The binder covers a patch of strands and loops on a nitrite reductase/ring-hydroxylating ferredoxin subunit from Myroides. This surface mixes hydrophobic side chains, exposed backbone and a few charged residues, and the 94-residue minibinder meets it with its first and third helices. Every structure and outcome here is a computational prediction, with nothing measured in an assay.

Target sequence: MKKVFVFIIILFASFSCSKSGGHYTNPYLPSNPVNLTIDLNLPAYDDLRYANGSAVINMPNQGVLGVVIFNLGSDLYAAYDIACPNHKIEPCSSMTLDKRGSIYMSCHCSIHPEPLKYSLITGTSMTEGAEYQMKPYPVTKRGNIISVNY

Starting binder: LDQEFLQEFFFRLIREAEKLIKERGSGDELSEEEIEKLVEKEMEKYMRERLSPRQFRQLKRLFIKSLRDYLRERRRRRRRRRRRRRRRRRRRRQ

Structure prediction before any mutation:
């Protein structure tokens, strides 16, 4: 029994180490810091209180071009840079929600034959063959305060 | 649970879905039931220990929606590309 428990503990420790480290890399997007604190009680962030709701923080001093925060539901949140990840940064690189309440953001740069659409659920392109996905940021919630720090 | 892991996990779902479609022959789509079974199988394998039961159910719903929407959009864009190629070939012959 002790040998079996030790073996299981060793396996979990090794597995944990190998699972700790996805690291987003993207030659178009610099590793700029993000330091955001969002109070969900503010009217500007009311949509973020609900599953599938978001807040777009279009600030060039936060990450690359700013941050979108998305409510996945069940106290799960996601955050991404709003810069399109699939080409050199241009004025058109700042992505927009497809509409208010949408779970999608799109890049409308003319380099794309049609708008390049991303799901905020996973930050992934809806277009096959897109080389890069949205740049994700760590996000935490404590009470009514959401923090994004990178 | 971090977003880089969720992005890579969703890519795995896409690859597994495309594999199933290829194995069934060209032109077939996954049914809603097949999408649900694939998502649940992969989440059980990689995420069960990381999530509360409520979080697991919520993410399962979201991944089912994401995969369904991805496959529909993929089919739509492939149909548009085929129509454009047919129109260009007709113009060249005329």
């Amino acid at each position: 029994m002790k040998k079996v428990f030790v073996f299981i503990i060793i396996l979990f420790a090794s597995f944990s180490c190998s699972k700790s480290g996805g690291h987003y890399t993207n030659p178009y997007l610099p590793s700029n810091p993000v330091n955001l604190t969002i109070d969900l009680n503010l009217p500007a962030y009311d949509d973020l209180r609900y599953a599938n709701g978001s807040a777009v923080i279009n600030m060039p001093n936060q990450g690359v071009l700013g941050v979108v925060i998305f409510n996945l539901g069940s106290d799960l949140y996601a955050a991404y840079d709003i810069a399109c990840p699939n080409h050199k940064i241009e004025p058109c690189s700042s992505m927009t929600l497809d509409k208010r309440g949408s779970i999608y953001m799109s890049c409308h740069c003319s380099i794309h034959p049609e708008p390049l659409k991303y799901s905020l659920i996973t930050g992934t392109s809806m277009t096959e063959g897109a080389e890069y996905q949205m740049k994700p940021y760590p996000v935490t919630k404590r009470g009514n305060i959401i923090s994004v720090n990178y | 649970l971090d977003q880089e892991f969720l992005q890579e996990f969703f890519f795995r779902l896409i690859r597994e879905a495309e594999k199933l479609i290829k194995e069934r022959g060209s032109g077939d789509e996954l049914s809603e039931e097949e999408i649900e079974k694939l998502v649940e199988k992969e989440m059980e394998k990689y995420m069960r220990e990381r999530l509360s039961p409520r979080q697991f159910r919520q993410l399962k719903r979201l991944f089912i929606k994401s995969l369904r929407d991805y496959l529909r959009e993929r089919r739509r864009r492939r149909r548009r590309r085929r129509r454009r190629r047919r129109r260009r070939r007709r113009r060249r012959r005329q």

Each step makes one swap in the binder and compares it with the reference, the best design so far.

## Step 1: glutamine 58 to leucine

Gln58 hydrogen-bonds to the backbone of target Leu72 and rests against Gly73 and Ser74. If leucine here were the only change, would predicted binding remain the same?

Prediction: Yes, about the same. Leucine keeps the packing but cannot make the hydrogen bond, which therefore looks dispensable. The starting design remains the reference.

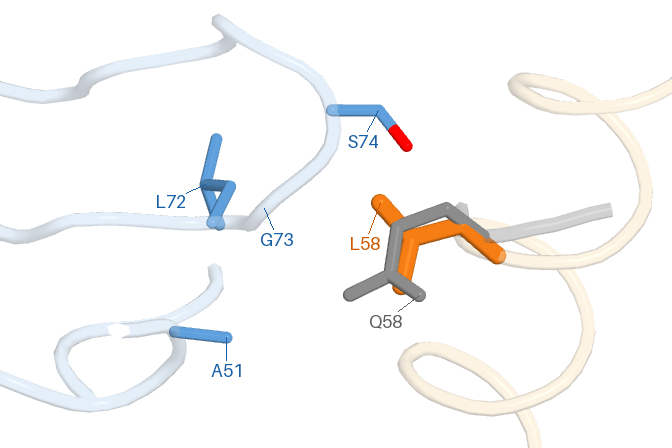
Glutamine 58 (gray) to leucine (orange), with target Leu72, Gly73 and Ser74 (blue). These views use one predicted model apiece and draw its polar contacts as dashes; a bond that most other predictions lack is treated as absent in the text.

## Step 2: tyrosine 70 to tryptophan

Tyr70, on the third helix, lies against target Met126. Would tryptophan make a stronger or a weaker candidate for binding?

Prediction: Stronger, it seems. Trp70 keeps Met126 and also reaches target Glu128, while binder Arg74 stops packing against that glutamate. The broader ring probably covers this loop more fully. Trp70 is carried forward in the new reference.

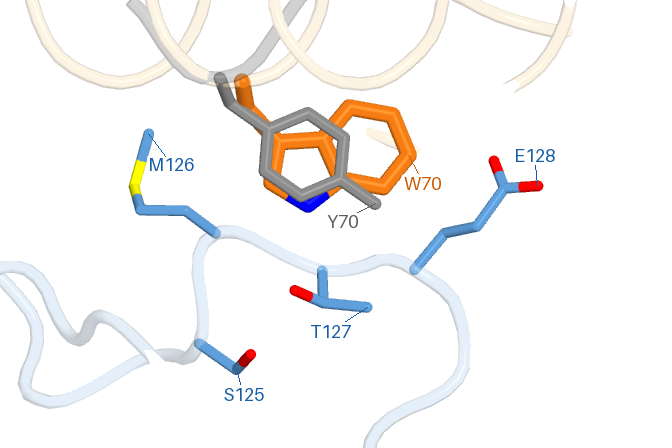
Tyrosine 70 to tryptophan, with target Met126, Thr127 and Glu128.

## Step 3: serine 66 to leucine

Ser66 only grazes target Ser119 and Ile121. Is a leucine variant expected to keep, gain or lose binding?

Prediction: Likely to gain. Leu66 nestles against target Ser119, Ile121, Thr122 and Met126, and several contacts along the binder's first helix rearrange. Leucine plausibly fills a partly hydrophobic space that serine leaves open. It joins Trp70 in the reference.

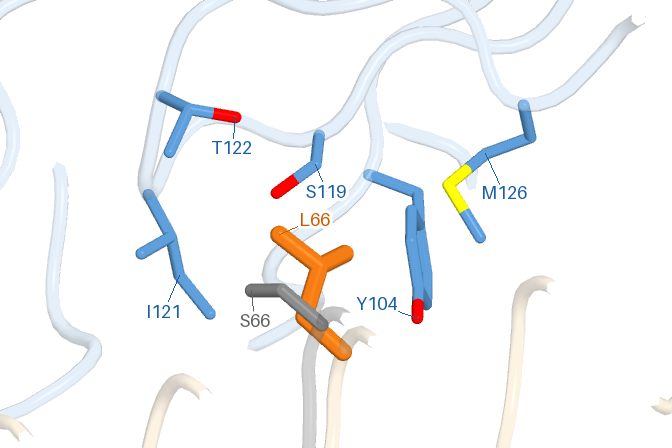
Serine 66 to leucine, with target Ser119, Ile121, Thr122 and Met126.

## Step 4: glutamate 4 to arginine

Glu4, on the first helix, touches target Gly22 and hydrogen-bonds to the backbone of Tyr24. Does the arginine variant lose predicted affinity?

Prediction: No, affinity is roughly preserved. Arg4 loses the hydrogen bond and merely brushes Gly22. Since even a charge reversal is tolerated, this contact probably contributes little. The reference stands.

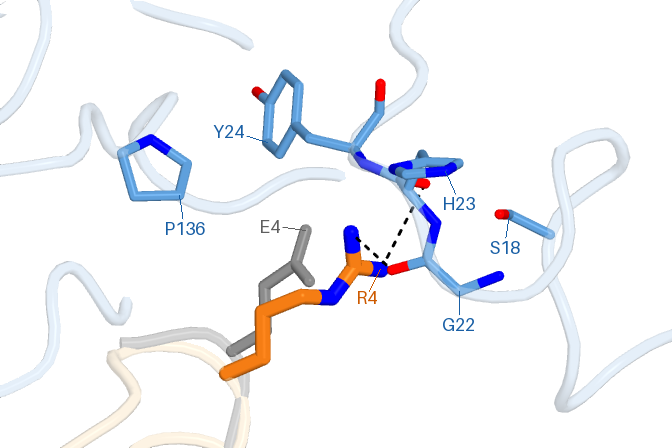
Glutamate 4 to arginine, with target Gly22, His23 and Tyr24.

## Step 5: leucine 62 to histidine

Leu62 sits against the hydrophobic target residues Leu72 and Ile121. Is histidine likely to harm binding?

Prediction: No, it is likely neutral. His62 keeps Ile121 and trades packing on Leu72 for a hydrogen bond to its backbone. The two effects may offset each other, and Leu62 stays.

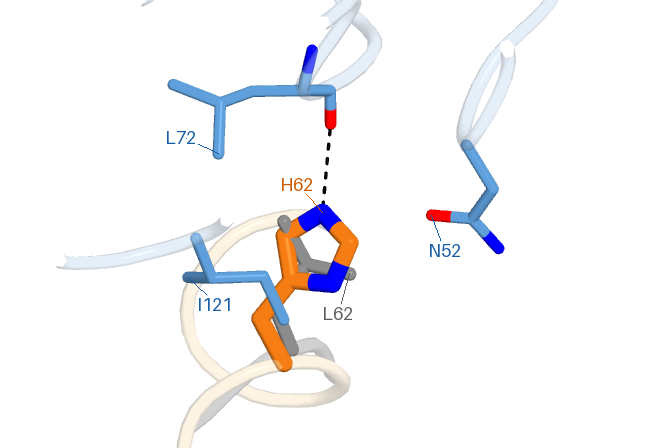
Leucine 62 to histidine, with target Asn52, Leu72 and Ile121.

## Step 6: glutamine 55 to tyrosine

Gln55 contacts target Ser74 and Leu76, hydrogen-bonding to the serine's backbone. With tyrosine as the only difference, would modelled binding hold steady?

Prediction: Yes, more or less. Tyr55 lies along target Leu72, Gly73 and Ser74 and bonds to the Leu72 backbone, a bond that binder Gln58 gives up. Contacts seem to be redistributed without net benefit, so the reference is unchanged.

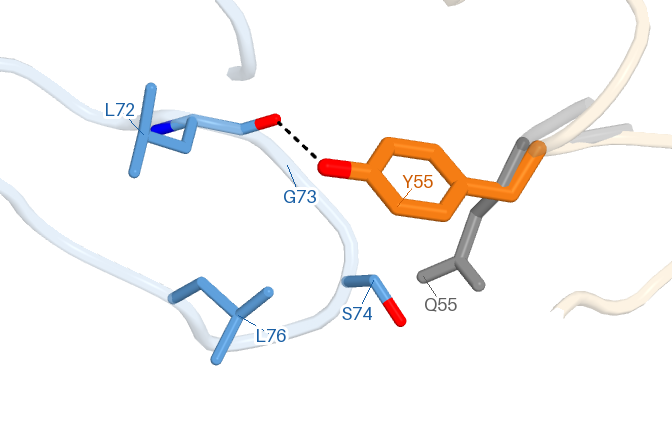
Glutamine 55 to tyrosine, with target Leu72, Gly73, Ser74 and Leu76, and the old binder laid onto the new pose.

## Step 7: glutamine 3 to lysine

Gln3 tucks against target Ala78, Tyr80 and Pro136, hydrogen-bonding to Tyr80 and the backbone of Ile121. Would lysine make a stronger or a weaker candidate?

Prediction: Weaker, it seems. Lys3 keeps Ala78 and Pro136 and bonds to the backbone of target Tyr77, but loses Tyr80 and Ile121. A neutral amide, able to both donate and accept hydrogen bonds, probably suits this site better than a charged amine that only donates. Gln3 stays.

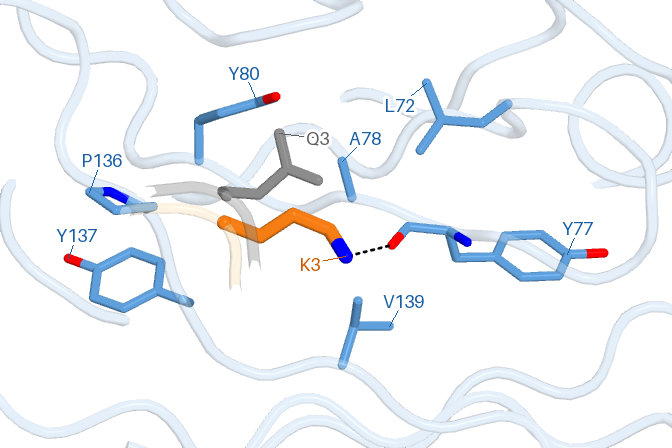
Glutamine 3 to lysine, with target Tyr77, Ala78, Tyr80 and Pro136.

## Step 8: arginine 54 to glycine

Arg54, on the third helix, leans on target Ser74. Should we expect glycine to keep, gain or lose binding?

Prediction: Likely to keep it. Gly54 hydrogen-bonds to Ser74 through its own backbone, suggesting that the long side chain is unnecessary. With no gain, the swap is set aside.

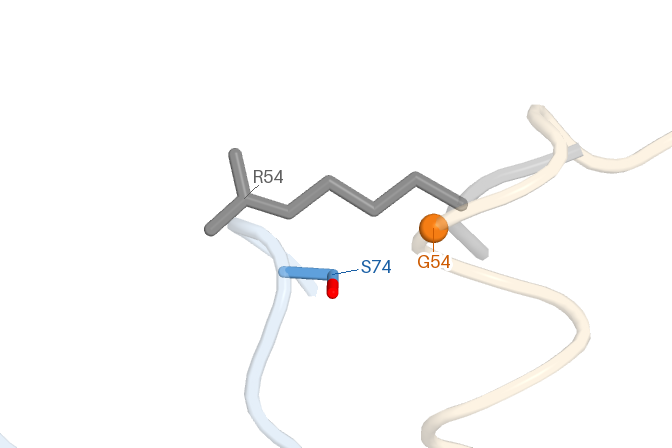
Arginine 54 to glycine, with target Ser74.

## Step 9: leucine 66 to phenylalanine

Leu66 contacts target Ser119, Ile121, Thr122 and Met126. Does phenylalanine cost predicted affinity?

Prediction: Yes, affinity is lost. Phe66 touches the same residues, so the contacts alone do not explain the drop. Perhaps a space that serine underfills is too tight, or the wrong shape, for a rigid ring. Leu66 stays.

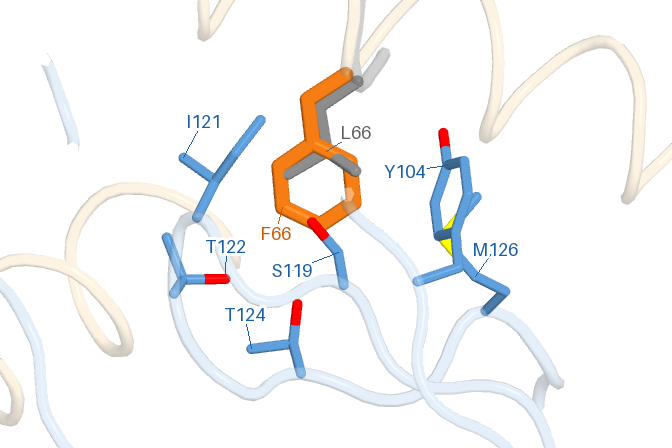
Leucine 66 to phenylalanine, with target Ser119, Ile121, Thr122 and Met126.

## Step 10: glutamine 58 to alanine

Gln58 still bonds to the backbone of target Leu72 and touches Gly73 and Ser74. Is trimming it to alanine likely to hurt binding?

Prediction: No, it is likely neutral. Ala58 retains only Gly73, while binder Leu59 picks up target Leu72. As with leucine, the amide appears optional. The reference stands.

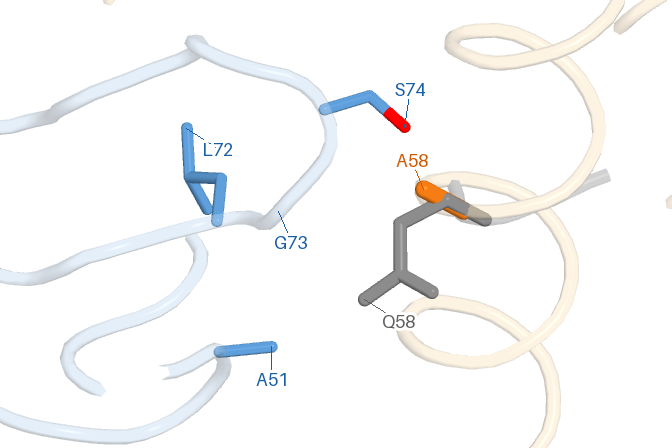
Glutamine 58 to alanine, with target Leu72, Gly73 and Ser74.

## Step 11: arginine 77 to lysine

Arg77 hydrogen-bonds to the backbone of target Met126 and rests on Thr127. If only this residue became lysine, would predicted binding remain the same?

Prediction: Yes, about the same. Lys77 forms a salt bridge with target Glu114 and a hydrogen bond to Thr127. Either long, positive side chain seems able to find partners here, and Arg77 is retained.

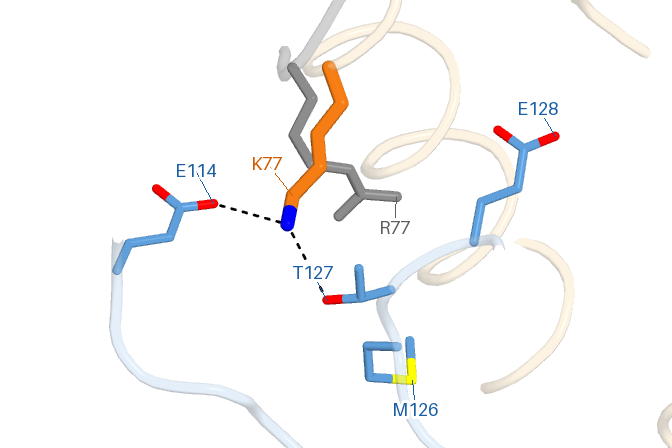
Arginine 77 to lysine, with target Glu114, Met126 and Thr127.

## Step 12: arginine 54 to serine

Arg54's partner is again target Ser74. Would serine make a stronger or a weaker candidate?

Prediction: Neither; it seems equivalent. Like glycine, Ser54 bonds to Ser74 through its backbone, which may make up for the lost packing. The reference is unchanged.

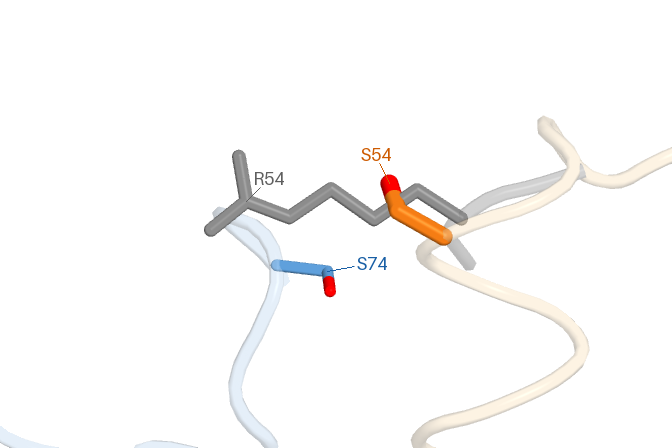
Arginine 54 to serine, with target Ser74.

## Step 13: arginine 54 to lysine

This swap preserves the charge of Arg54, which lies against target Ser74. Is it expected to keep, gain or lose binding?

Prediction: Likely to keep it. Lys54 hardly reaches Ser74. Taken with glycine and serine, this suggests that neither length nor charge matters much here. Arg54 stays.

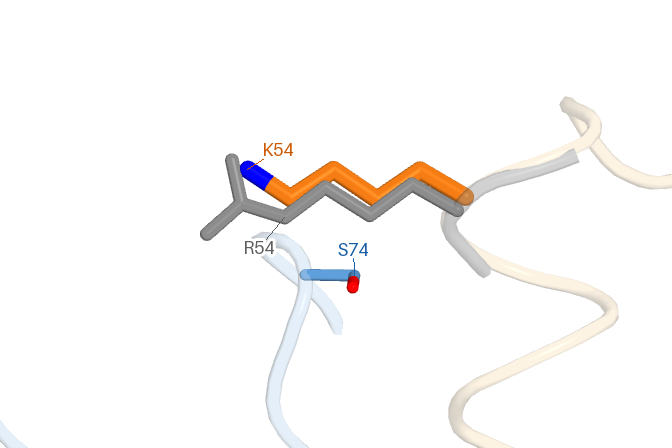
Arginine 54 to lysine, with target Ser74.

## Step 14: phenylalanine 63 to histidine

Phe63 presses against target Thr122. Does the histidine variant lose modelled affinity?

Prediction: No, it is roughly preserved. The smaller, more polar His63 only skims Thr122, while binder Gln7 stops packing there and bonds to the backbone of target Met134. The phenyl contact looks modest or replaceable. The reference stands.

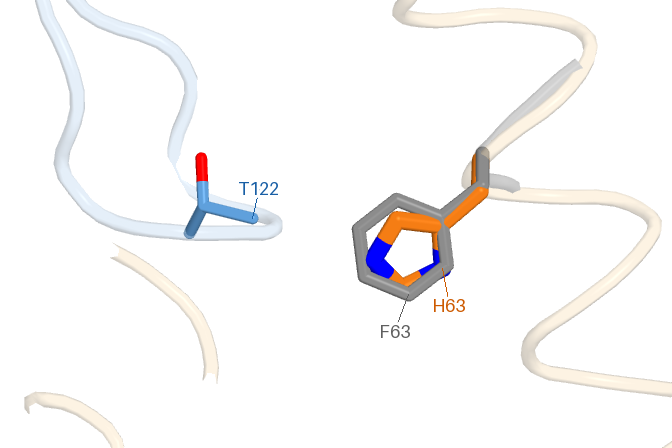
Phenylalanine 63 to histidine, with target Thr122.

## Step 15: glutamine 7 to glutamate

Gln7 hydrogen-bonds to the backbone of target Thr122 and touches Thr122, Thr124 and Gln133. Is glutamate likely to be harmful to binding?

Prediction: No, likely neutral. Glu7, which cannot donate a hydrogen bond when charged, loses Thr122 but keeps Thr124 and Gln133. Binder Phe10 now contacts Thr122, perhaps compensating. Gln7 is retained.

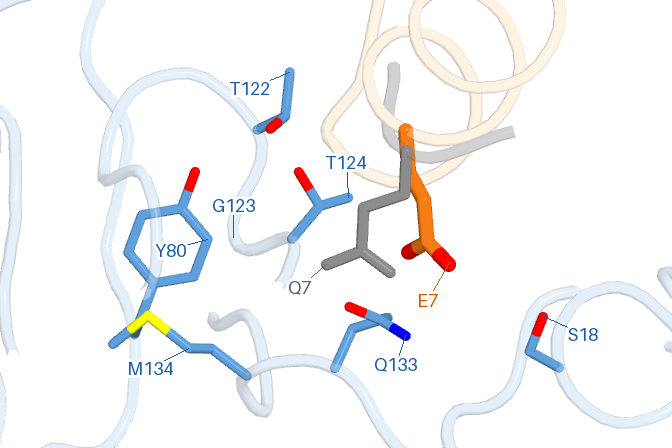
Glutamine 7 to glutamate, with target Thr122, Thr124 and Gln133.

## Step 16: phenylalanine 9 to glutamine

Phe9, on the first helix, has no lasting contact with the target. If it alone became glutamine, would predicted binding remain the same?

Prediction: Yes, about the same. Gln9 also stays clear of the target, which probably explains the indifference. The swap is not carried forward.

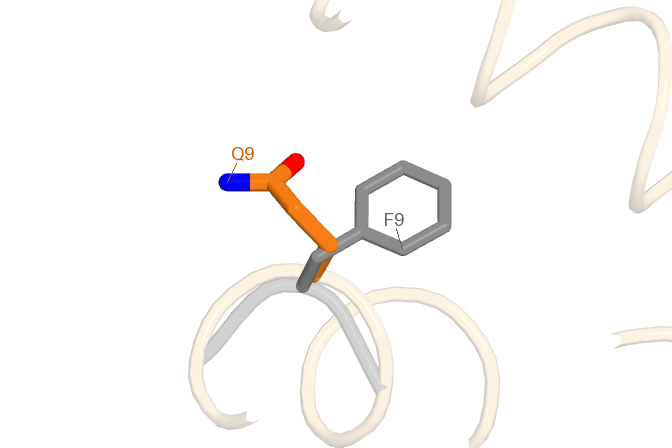
Phenylalanine 9 to glutamine, with no target residue close enough to draw.

## What the predictions favor

The best design combines tyrosine 70 to tryptophan with serine 66 to leucine. Its predicted binding is far better than the starting design's, and its interface is modelled with confidence.

Final binder: LDQEFLQEFFFRLIREAEKLIKERGSGDELSEEEIEKLVEKEMEKYMRERLSPRQFRQLKRLFIKLLRDWLRERRRRRRRRRRRRRRRRRRRRQ

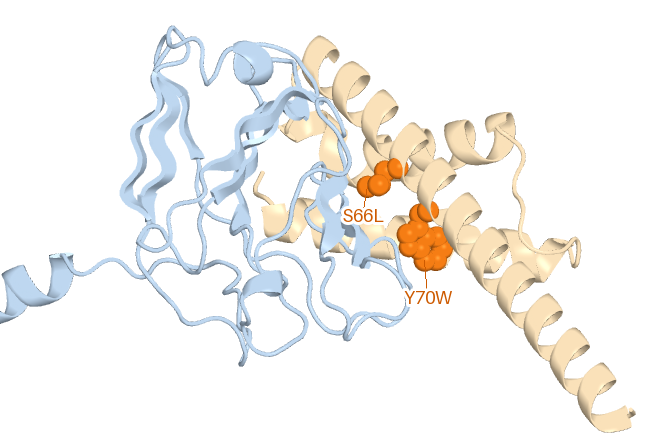
The final complex, with the target pale blue, the binder pale orange, and the changed side chains, Leu66 and Trp70, as orange spheres.

The predictions favor well-fitted hydrophobic packing around target Met126. That means a broad aromatic at binder position 70, reaching target Glu128, and a medium aliphatic side chain at 66, beside target Ile121 and Thr122. At binder position 3, they favor a neutral amide near target Ala78, Tyr80 and Pro136.

Salt bridges flank this packing: binder Glu73, Arg74 and Arg80 pair with target Lys117, Glu128 and Glu114, respectively, though no swap tests them. Binder positions 4, 7, 9, 54, 55, 58, 62, 63 and 77 tolerate the individual swaps tried, without predicted gain. The choices to avoid are a positively charged lysine at position 3 and, at position 66, either a small serine or a bulky phenylalanine.